The target is small ribosomal subunit protein bS6 from Candidatus Roizmanbacteria.

Target sequence: MSTFEFTFLVDDQKSIKAVEDILALYKGKKVTEESLGKRLLEYPIDKKTSAEYFVWQIELDKASVKEFKQKLNFDKVVMRYLLLQKNLKKTLKKAK

Starting binder, the first baseline: SVAEIFEKLGYVMSEEKKERFKKIMADEYKKFEPEKESEVRIVMIELLDTNPEFKKLYEELQQ

Every structure and binding outcome below is a computer estimate, judged from how the predicted interface scores, and none has been measured in a laboratory.

Q: Val12 sits in the binder's first loop and makes no steady contact with the target. What does the swap Val12→Gln do?

A: It is predicted to leave binding about where it was. Gln12 only grazes the target's Lys90. A longer, polar side chain at the edge seems to add little, and the baseline stays as it is.

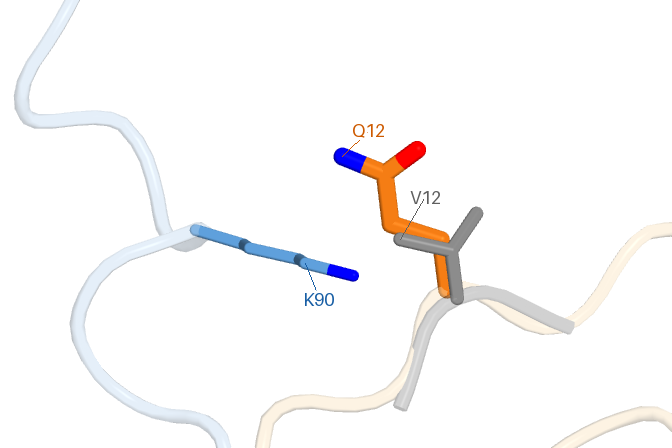
Close-up of Val12→Gln with the target's Lys90; the old side chain is gray, the new one orange and the target blue. Throughout, dashed lines are the polar contacts of just the one model drawn; only those that persist from model to model count as bonds in the text.

Q: Two acids on the binder's helix 3 change together: Glu39→Asp and Asp49→Asn. Glu39 forms a salt bridge with the target's Arg39, and Asp49 forms one with its Arg80. Does binding suffer?

A: Not noticeably: the pair is predicted to be neutral. Asp39 keeps its salt bridge, while the uncharged Asn49 makes only light contact with the target's Arg80 and Tyr81. The salt bridge to Arg80 is probably not decisive here. Neither swap is kept.

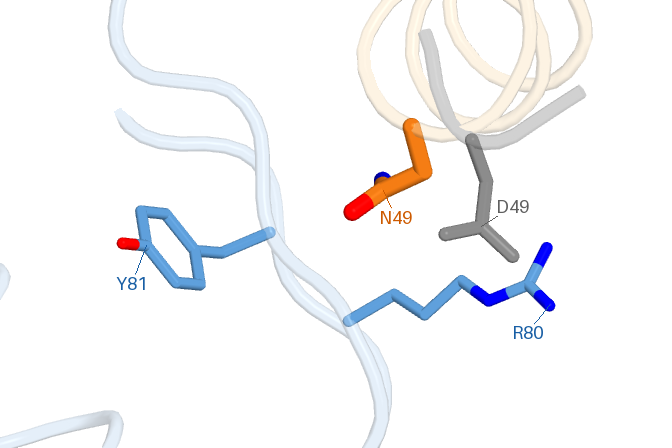
Close-up of Asp49→Asn, with the target's Arg80 and Tyr81.

Q: The next round pairs Leu9→Pro, on helix 1, with Ser38→Asn, on helix 3. Leu9 packs against the target's Glu5, Leu84 and Lys86 and shares a backbone hydrogen bond with Asn87; Ser38 touches Leu36 and hydrogen-bonds to Arg39. What follows?

A: Predicted binding barely changes, though the pose shifts. Pro9 has no steady contact, and the binder's Phe6 and Tyr11 lose theirs. Asn38 hydrogen-bonds to the target's Glu34 and still touches Leu36, while the binder's Arg41 gains packing on Val55. Gains elsewhere may offset the losses, but the baseline is unchanged.

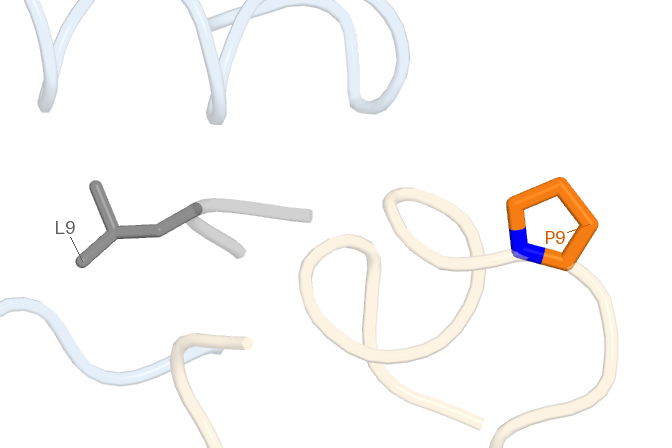
Close-up of Leu9→Pro, the old binder laid onto the new pose; no target residue is close enough to be drawn.

Q: Leu61, near the end of helix 4, has no steady contact with the target. How does Leu61→Met fare?

A: This swap is predicted to strengthen binding by a large margin, and it joins the baseline. Met61 now packs on the target's Leu84. The pose also shifts: Tyr11 of the binder gains a hydrogen bond to Glu5 and packs on it, while Phe6 and Leu9 give up their packing on Leu84. A long, flexible, nonpolar side chain plausibly suits that greasy neighbor, although the shift may contribute as well.

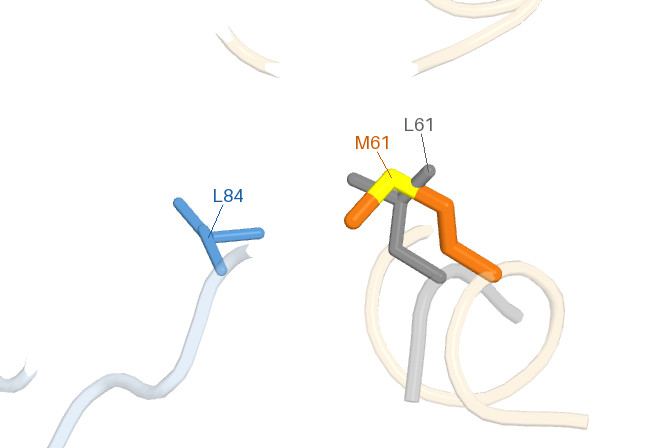
Close-up of Leu61→Met, the old binder laid onto the new pose, with the target's Leu84.

Q: Next door on helix 4, Gln62 hydrogen-bonds to the target's Lys69 and to the backbone of Leu83. What happens with the shorter Gln62→Asn?

A: Essentially nothing, by prediction. Asn62 still packs on Lys69 but makes neither hydrogen bond. Its shorter reach may explain their loss, and they do not appear critical. Gln62 stays in the baseline.

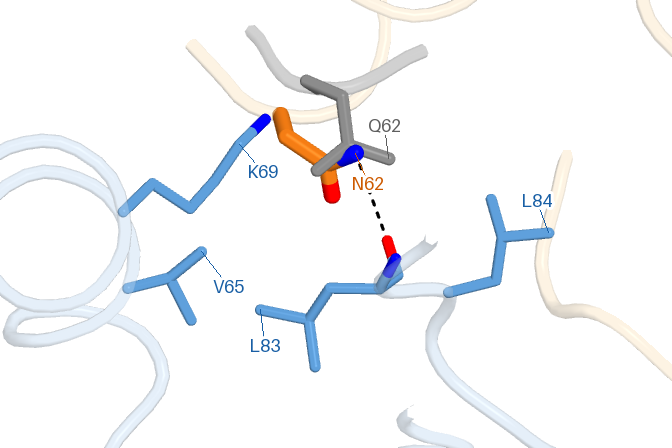
Close-up of Gln62→Asn, with the target's Val65, Lys69, Leu83 and Leu84.

Q: Phe6→Glu, on helix 1, comes with Phe32→Tyr, in the loop before helix 3. Neither phenylalanine steadily touches the target in the current baseline. Is the pair harmless?

A: No; it is predicted to weaken binding severely. The model no longer settles on a trustworthy placement, so no new contacts can be read. Putting a negative charge where a greasy ring sat may be the problem, but this round alone cannot separate the two swaps. Both are dropped.

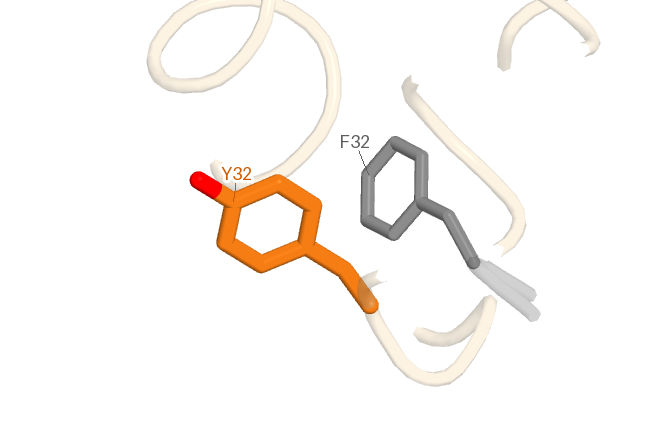
Close-up of Phe32→Tyr, the variant laid onto the earlier design's pose; no target residue is close enough to be drawn.

Q: In the first loop, Tyr11 hydrogen-bonds to the target's Glu5 and packs on Glu5, Leu84 and Lys86. Can a lysine replace it, as Tyr11→Lys?

A: The prediction is a large loss of binding, with no dependable pose left to examine. Lysine could in principle pair with Glu5, but it lacks the aromatic ring and adds positive charge near Lys86, a likely reason for the loss. Tyr11 remains.

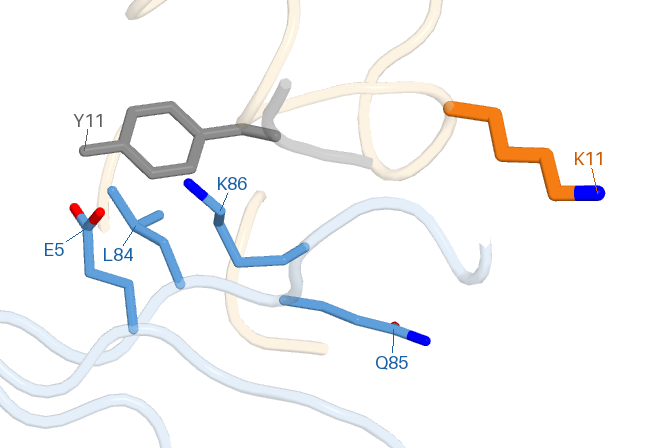
Close-up of Tyr11→Lys, the variant laid onto the earlier design's pose, with the target's Glu5, Leu84, Gln85 and Lys86.

Q: Two helix 3 residues become aromatic at once: Met44→Phe and Ile45→Tyr. Met44 packs on the target's Leu82, and Ile45 on Thr7, Leu9, Tyr81 and Leu82. Do bigger rings grip better?

A: Together they are predicted to weaken binding greatly, and the placement becomes unreliable. The added bulk probably does not fit against this surface, though the round cannot say which ring matters more. The baseline keeps Met44 and Ile45.

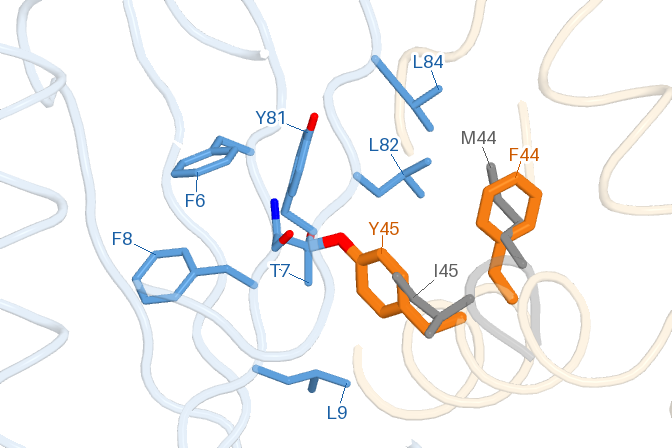
Close-up of Ile45→Tyr and Met44→Phe, with the target's Phe6, Thr7, Phe8, Leu9, Tyr81, Leu82 and Leu84.

Q: Tyr29→Phe, on helix 2, is joined by Ser38→Asp, on helix 3. Tyr29 has no steady target contact; Ser38 packs on the target's Leu36. Where does this lead?

A: To a plain improvement in predicted binding, so both swaps enter the baseline. Phe29 still touches nothing on the target. Asp38 keeps its contact with Leu36 but lies near the like-charged Glu34, which would not be expected to help. The binder's Ile42 also gains packing on Leu36. These contacts do not clearly account for the gain, and neither swap can claim it alone.

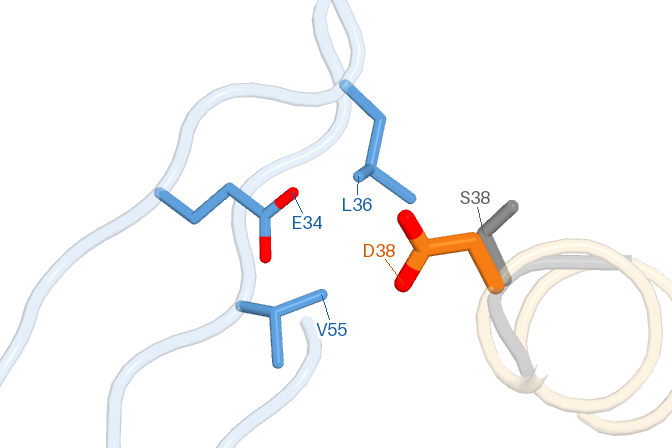
Close-up of Ser38→Asp, with the target's Glu34, Leu36 and Val55.

Q: Leu9→Ser is tried with Gln62→Phe. Leu9 now contributes a backbone hydrogen bond to the target's Lys86, and Gln62 hydrogen-bonds to Lys69 and the backbone of Leu83. What is the result?

A: A severe predicted weakening, without a reliable pose. Phenylalanine cannot replace glutamine's side-chain hydrogen bonds, and serine is less greasy than leucine. Either change could be at fault, so the round leaves the cause open and the baseline untouched.

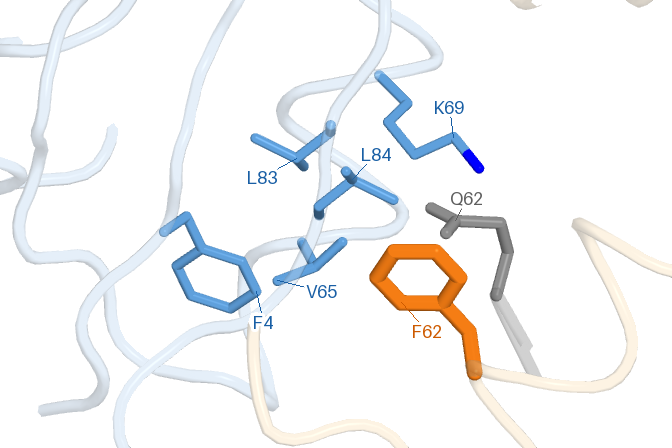
Close-up of Gln62→Phe, with the target's Phe4, Val65, Lys69, Leu83 and Leu84.

Q: Phe32→Tyr returns, this time by itself. Phe32, in the loop before helix 3, has no steady target contact. Does the extra hydroxyl matter?

A: Predicted binding stays level, and Tyr32 makes no steady contact either. That fits a position away from the interface, and it points suspicion for the earlier paired failure toward Phe6→Glu. Phe32 stays for now.

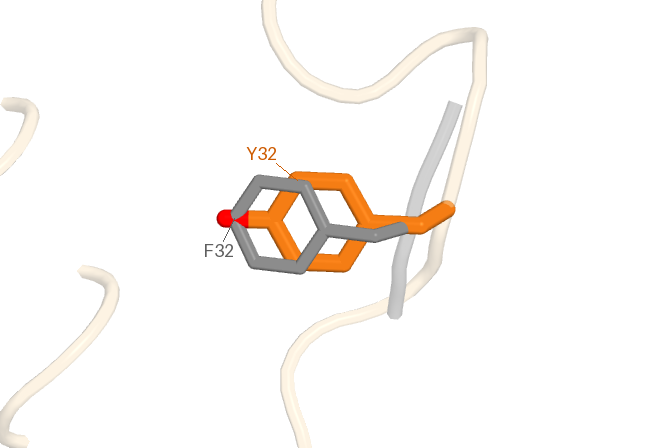
Close-up of Phe32→Tyr; no target residue is close enough to be drawn.

Q: Glu46, on helix 3, packs on the target's Glu42 and Tyr43. What if its side chain is removed, as Glu46→Gly?

A: The model foresees no real change. Gly46 makes a backbone hydrogen bond to Tyr43, and the binder's Ile45 gains packing on Tyr53. Losing an acid beside the target's own Glu42 may cost little. The swap is not adopted.

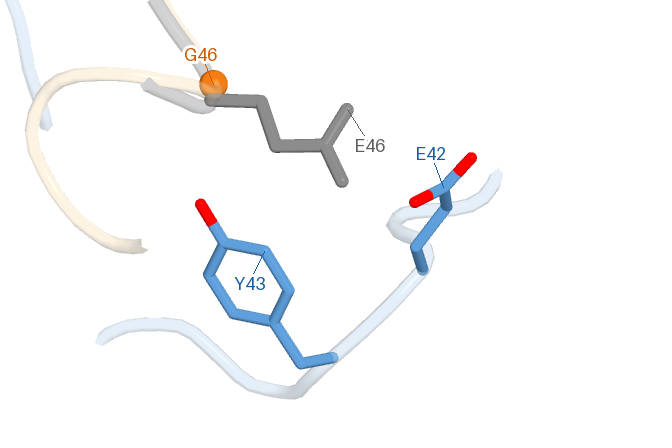
Close-up of Glu46→Gly, with the target's Glu42 and Tyr43.

Q: Asp49, further along helix 3, has a salt bridge with the target's Arg80 and both packs on and hydrogen-bonds to Tyr43. Does the longer acid in Asp49→Glu do better?

A: It comes out even in the prediction. Glu49 packs on Arg80 but loses the salt bridge and the Tyr43 contacts. Ile45 gains packing on Tyr53, while Met44 loses its hold on Leu82. As with asparagine earlier, this position looks tolerant. Asp49 stays.

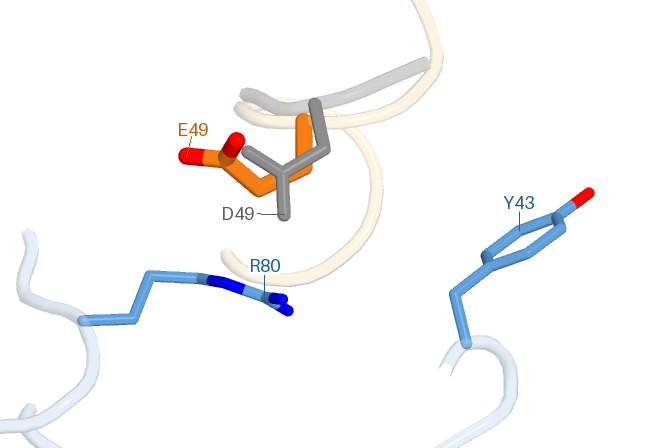
Close-up of Asp49→Glu, with the target's Tyr43 and Arg80.

Q: Two lysines without steady target contacts are swapped together: Lys22→Ala on helix 2 and Lys56→Glu on helix 4. Are they free to change?

A: Apparently not as a pair: binding is predicted to weaken greatly. The new residues touch nothing on the target, yet the pose shifts. Tyr11 loses its hydrogen bond to Glu5, and the backbone hydrogen bonds of Leu9 and Gly10 vanish, while Phe6 and Leu9 regain packing on Leu84. The loss of positive charge may disturb the binder itself, but the contacts do not prove it. Both lysines stay.

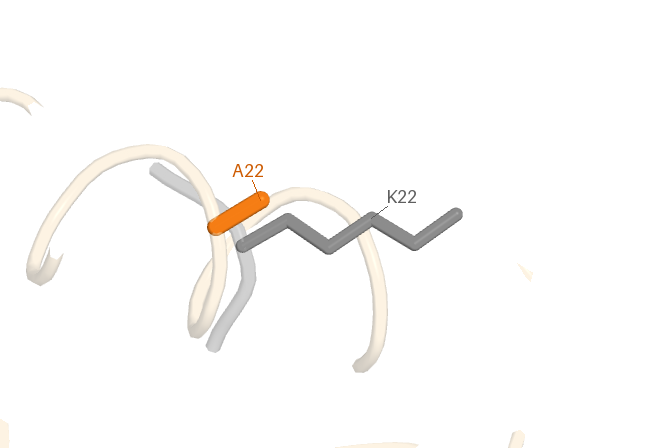
Close-up of Lys22→Ala, the old binder laid onto the new pose; no target residue is close enough to be drawn.

Q: Phe32→Tyr appears again, now with Val43→Ile on helix 3. Neither old residue steadily contacts the target. Does the pair move anything?

A: Predicted binding holds steady, and neither new side chain reaches the target. One extra carbon at position 43 seems to be tolerated, nothing more. The baseline does not change.

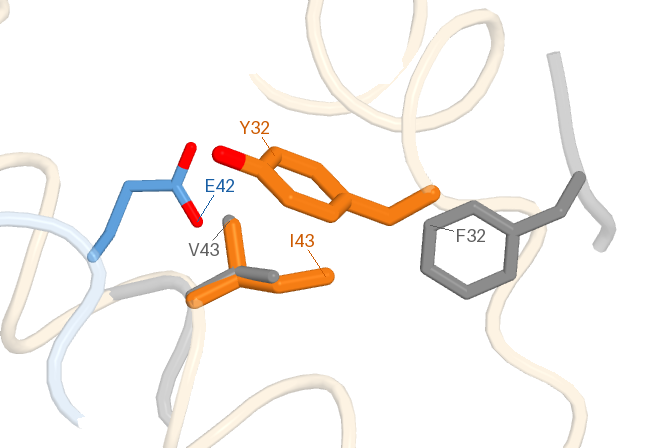
Close-up of Phe32→Tyr and Val43→Ile, the old binder laid onto the new pose, with the target's Glu42.

Q: What if Phe32→Tyr is combined instead with Val2→Ile, at the start of helix 1? Val2, like Phe32, has no steady target contact.

A: Now the pair is predicted to strengthen binding plainly, and both swaps are carried forward. Neither new residue touches the target. Since Phe32→Tyr was neutral alone against this same baseline, Val2→Ile, or the combination, probably matters. Slightly more greasy bulk might steady the binder, but the contacts do not show how.

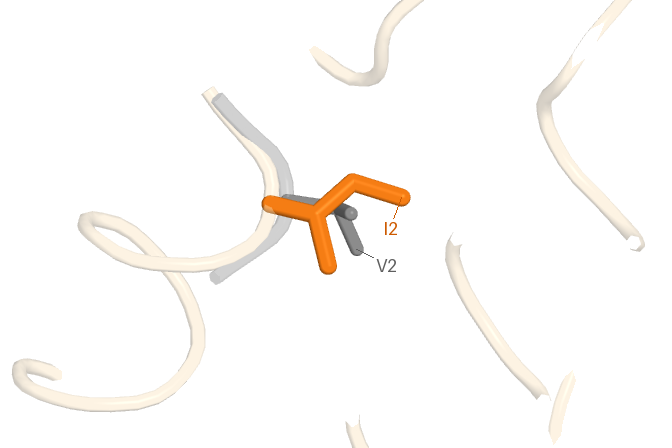
Close-up of Val2→Ile; no target residue is close enough to be drawn.

Q: Glu46→Gly is retried alongside Glu35→Lys, in the loop before helix 3. Glu35 has no steady contact; Glu46 lies near the target's like-charged Glu42 and makes a backbone hydrogen bond to Tyr43. What now?

A: Binding is predicted to weaken. Neither new residue has a steady contact, Met44 loses its packing on Leu84, and Asp49 loses Tyr43. Glycine alone was neutral on an earlier baseline, so the charge reversal at 35 or the combination is suspect, without proof. Both are rejected.

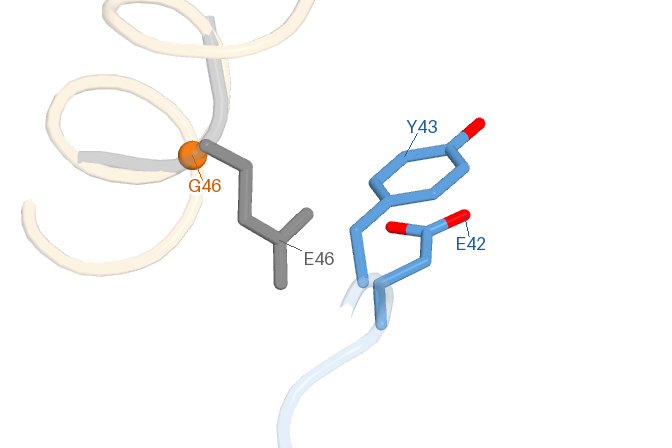
Close-up of Glu46→Gly, with the target's Glu42 and Tyr43.

Q: Glu37, at the start of helix 3, forms a salt bridge with the target's Lys94. Is that bond worth keeping when the swap is Glu37→Leu?

A: The prediction shows hardly any difference. Leu37 cannot form a salt bridge and finds no steady contact, and Met44 loses its packing on Leu84. This charge pair seems to contribute little. Glu37 remains in the baseline.

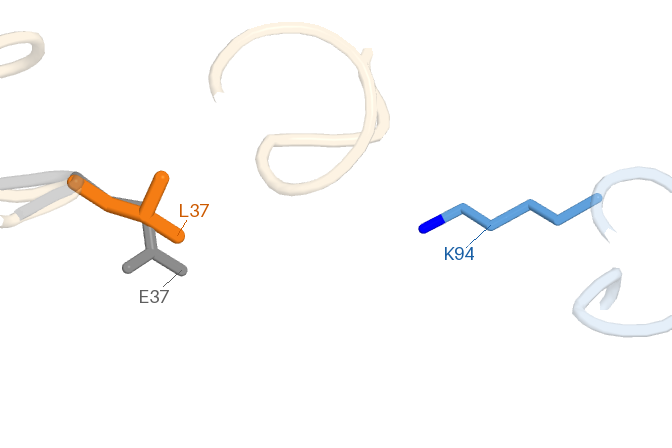
Close-up of Glu37→Leu, with the target's Lys94.

Q: Leu47, on helix 3, makes no steady contact with the target. What comes of trimming it, as Leu47→Ala?

A: Binding is predicted to strengthen plainly, and the swap is kept. Ala47 touches nothing on the target, but its neighbors do more: Ile45 gains packing on Phe8 and Tyr53, and Glu46 gains a hydrogen bond to Tyr53. A smaller side chain may let the helix settle closer, though that is only an inference.

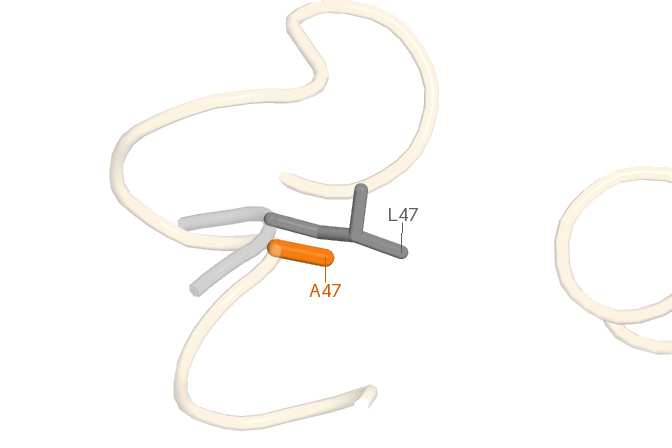
Close-up of Leu47→Ala; no target residue is close enough to be drawn.

Q: Which design stands as the overall best?

A: It is the one carrying Val2→Ile, Tyr29→Phe, Phe32→Tyr, Ser38→Asp, Leu47→Ala and Leu61→Met, with binding predicted to be far stronger than the starting design's.

Final sequence: SIAEIFEKLGYVMSEEKKERFKKIMADEFKKYEPEKEDEVRIVMIEALDTNPEFKKLYEEMQQ

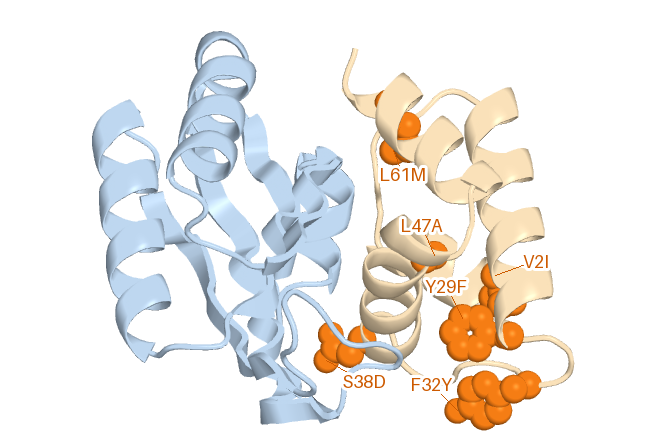
The whole final complex, target pale blue and binder pale orange, with the side chains that differ from the start as orange spheres.

Q: What does this target want from a binder?

A: The predictions favor a greasy center on helix 3, with Ile42, Met44 and Ile45 packing on the target's strands; avoid putting large rings at 44 and 45 together. They favor an aromatic residue at 11, where lysine fails beside Glu5, Leu84 and Lys86, and a flexible nonpolar one at 61, against Leu84. Tyr58 and Arg41, which pairs with Glu5, also carry contacts but went untested. At 62 a polar side chain works, and asparagine is tolerated; phenylalanine failed only alongside Leu9→Ser. Charges at the rim, at 37 and 49, look adjustable. Residues that never touch the target still count: avoid a negative charge at 6, probably, and avoid removing Lys22 and Lys56 together.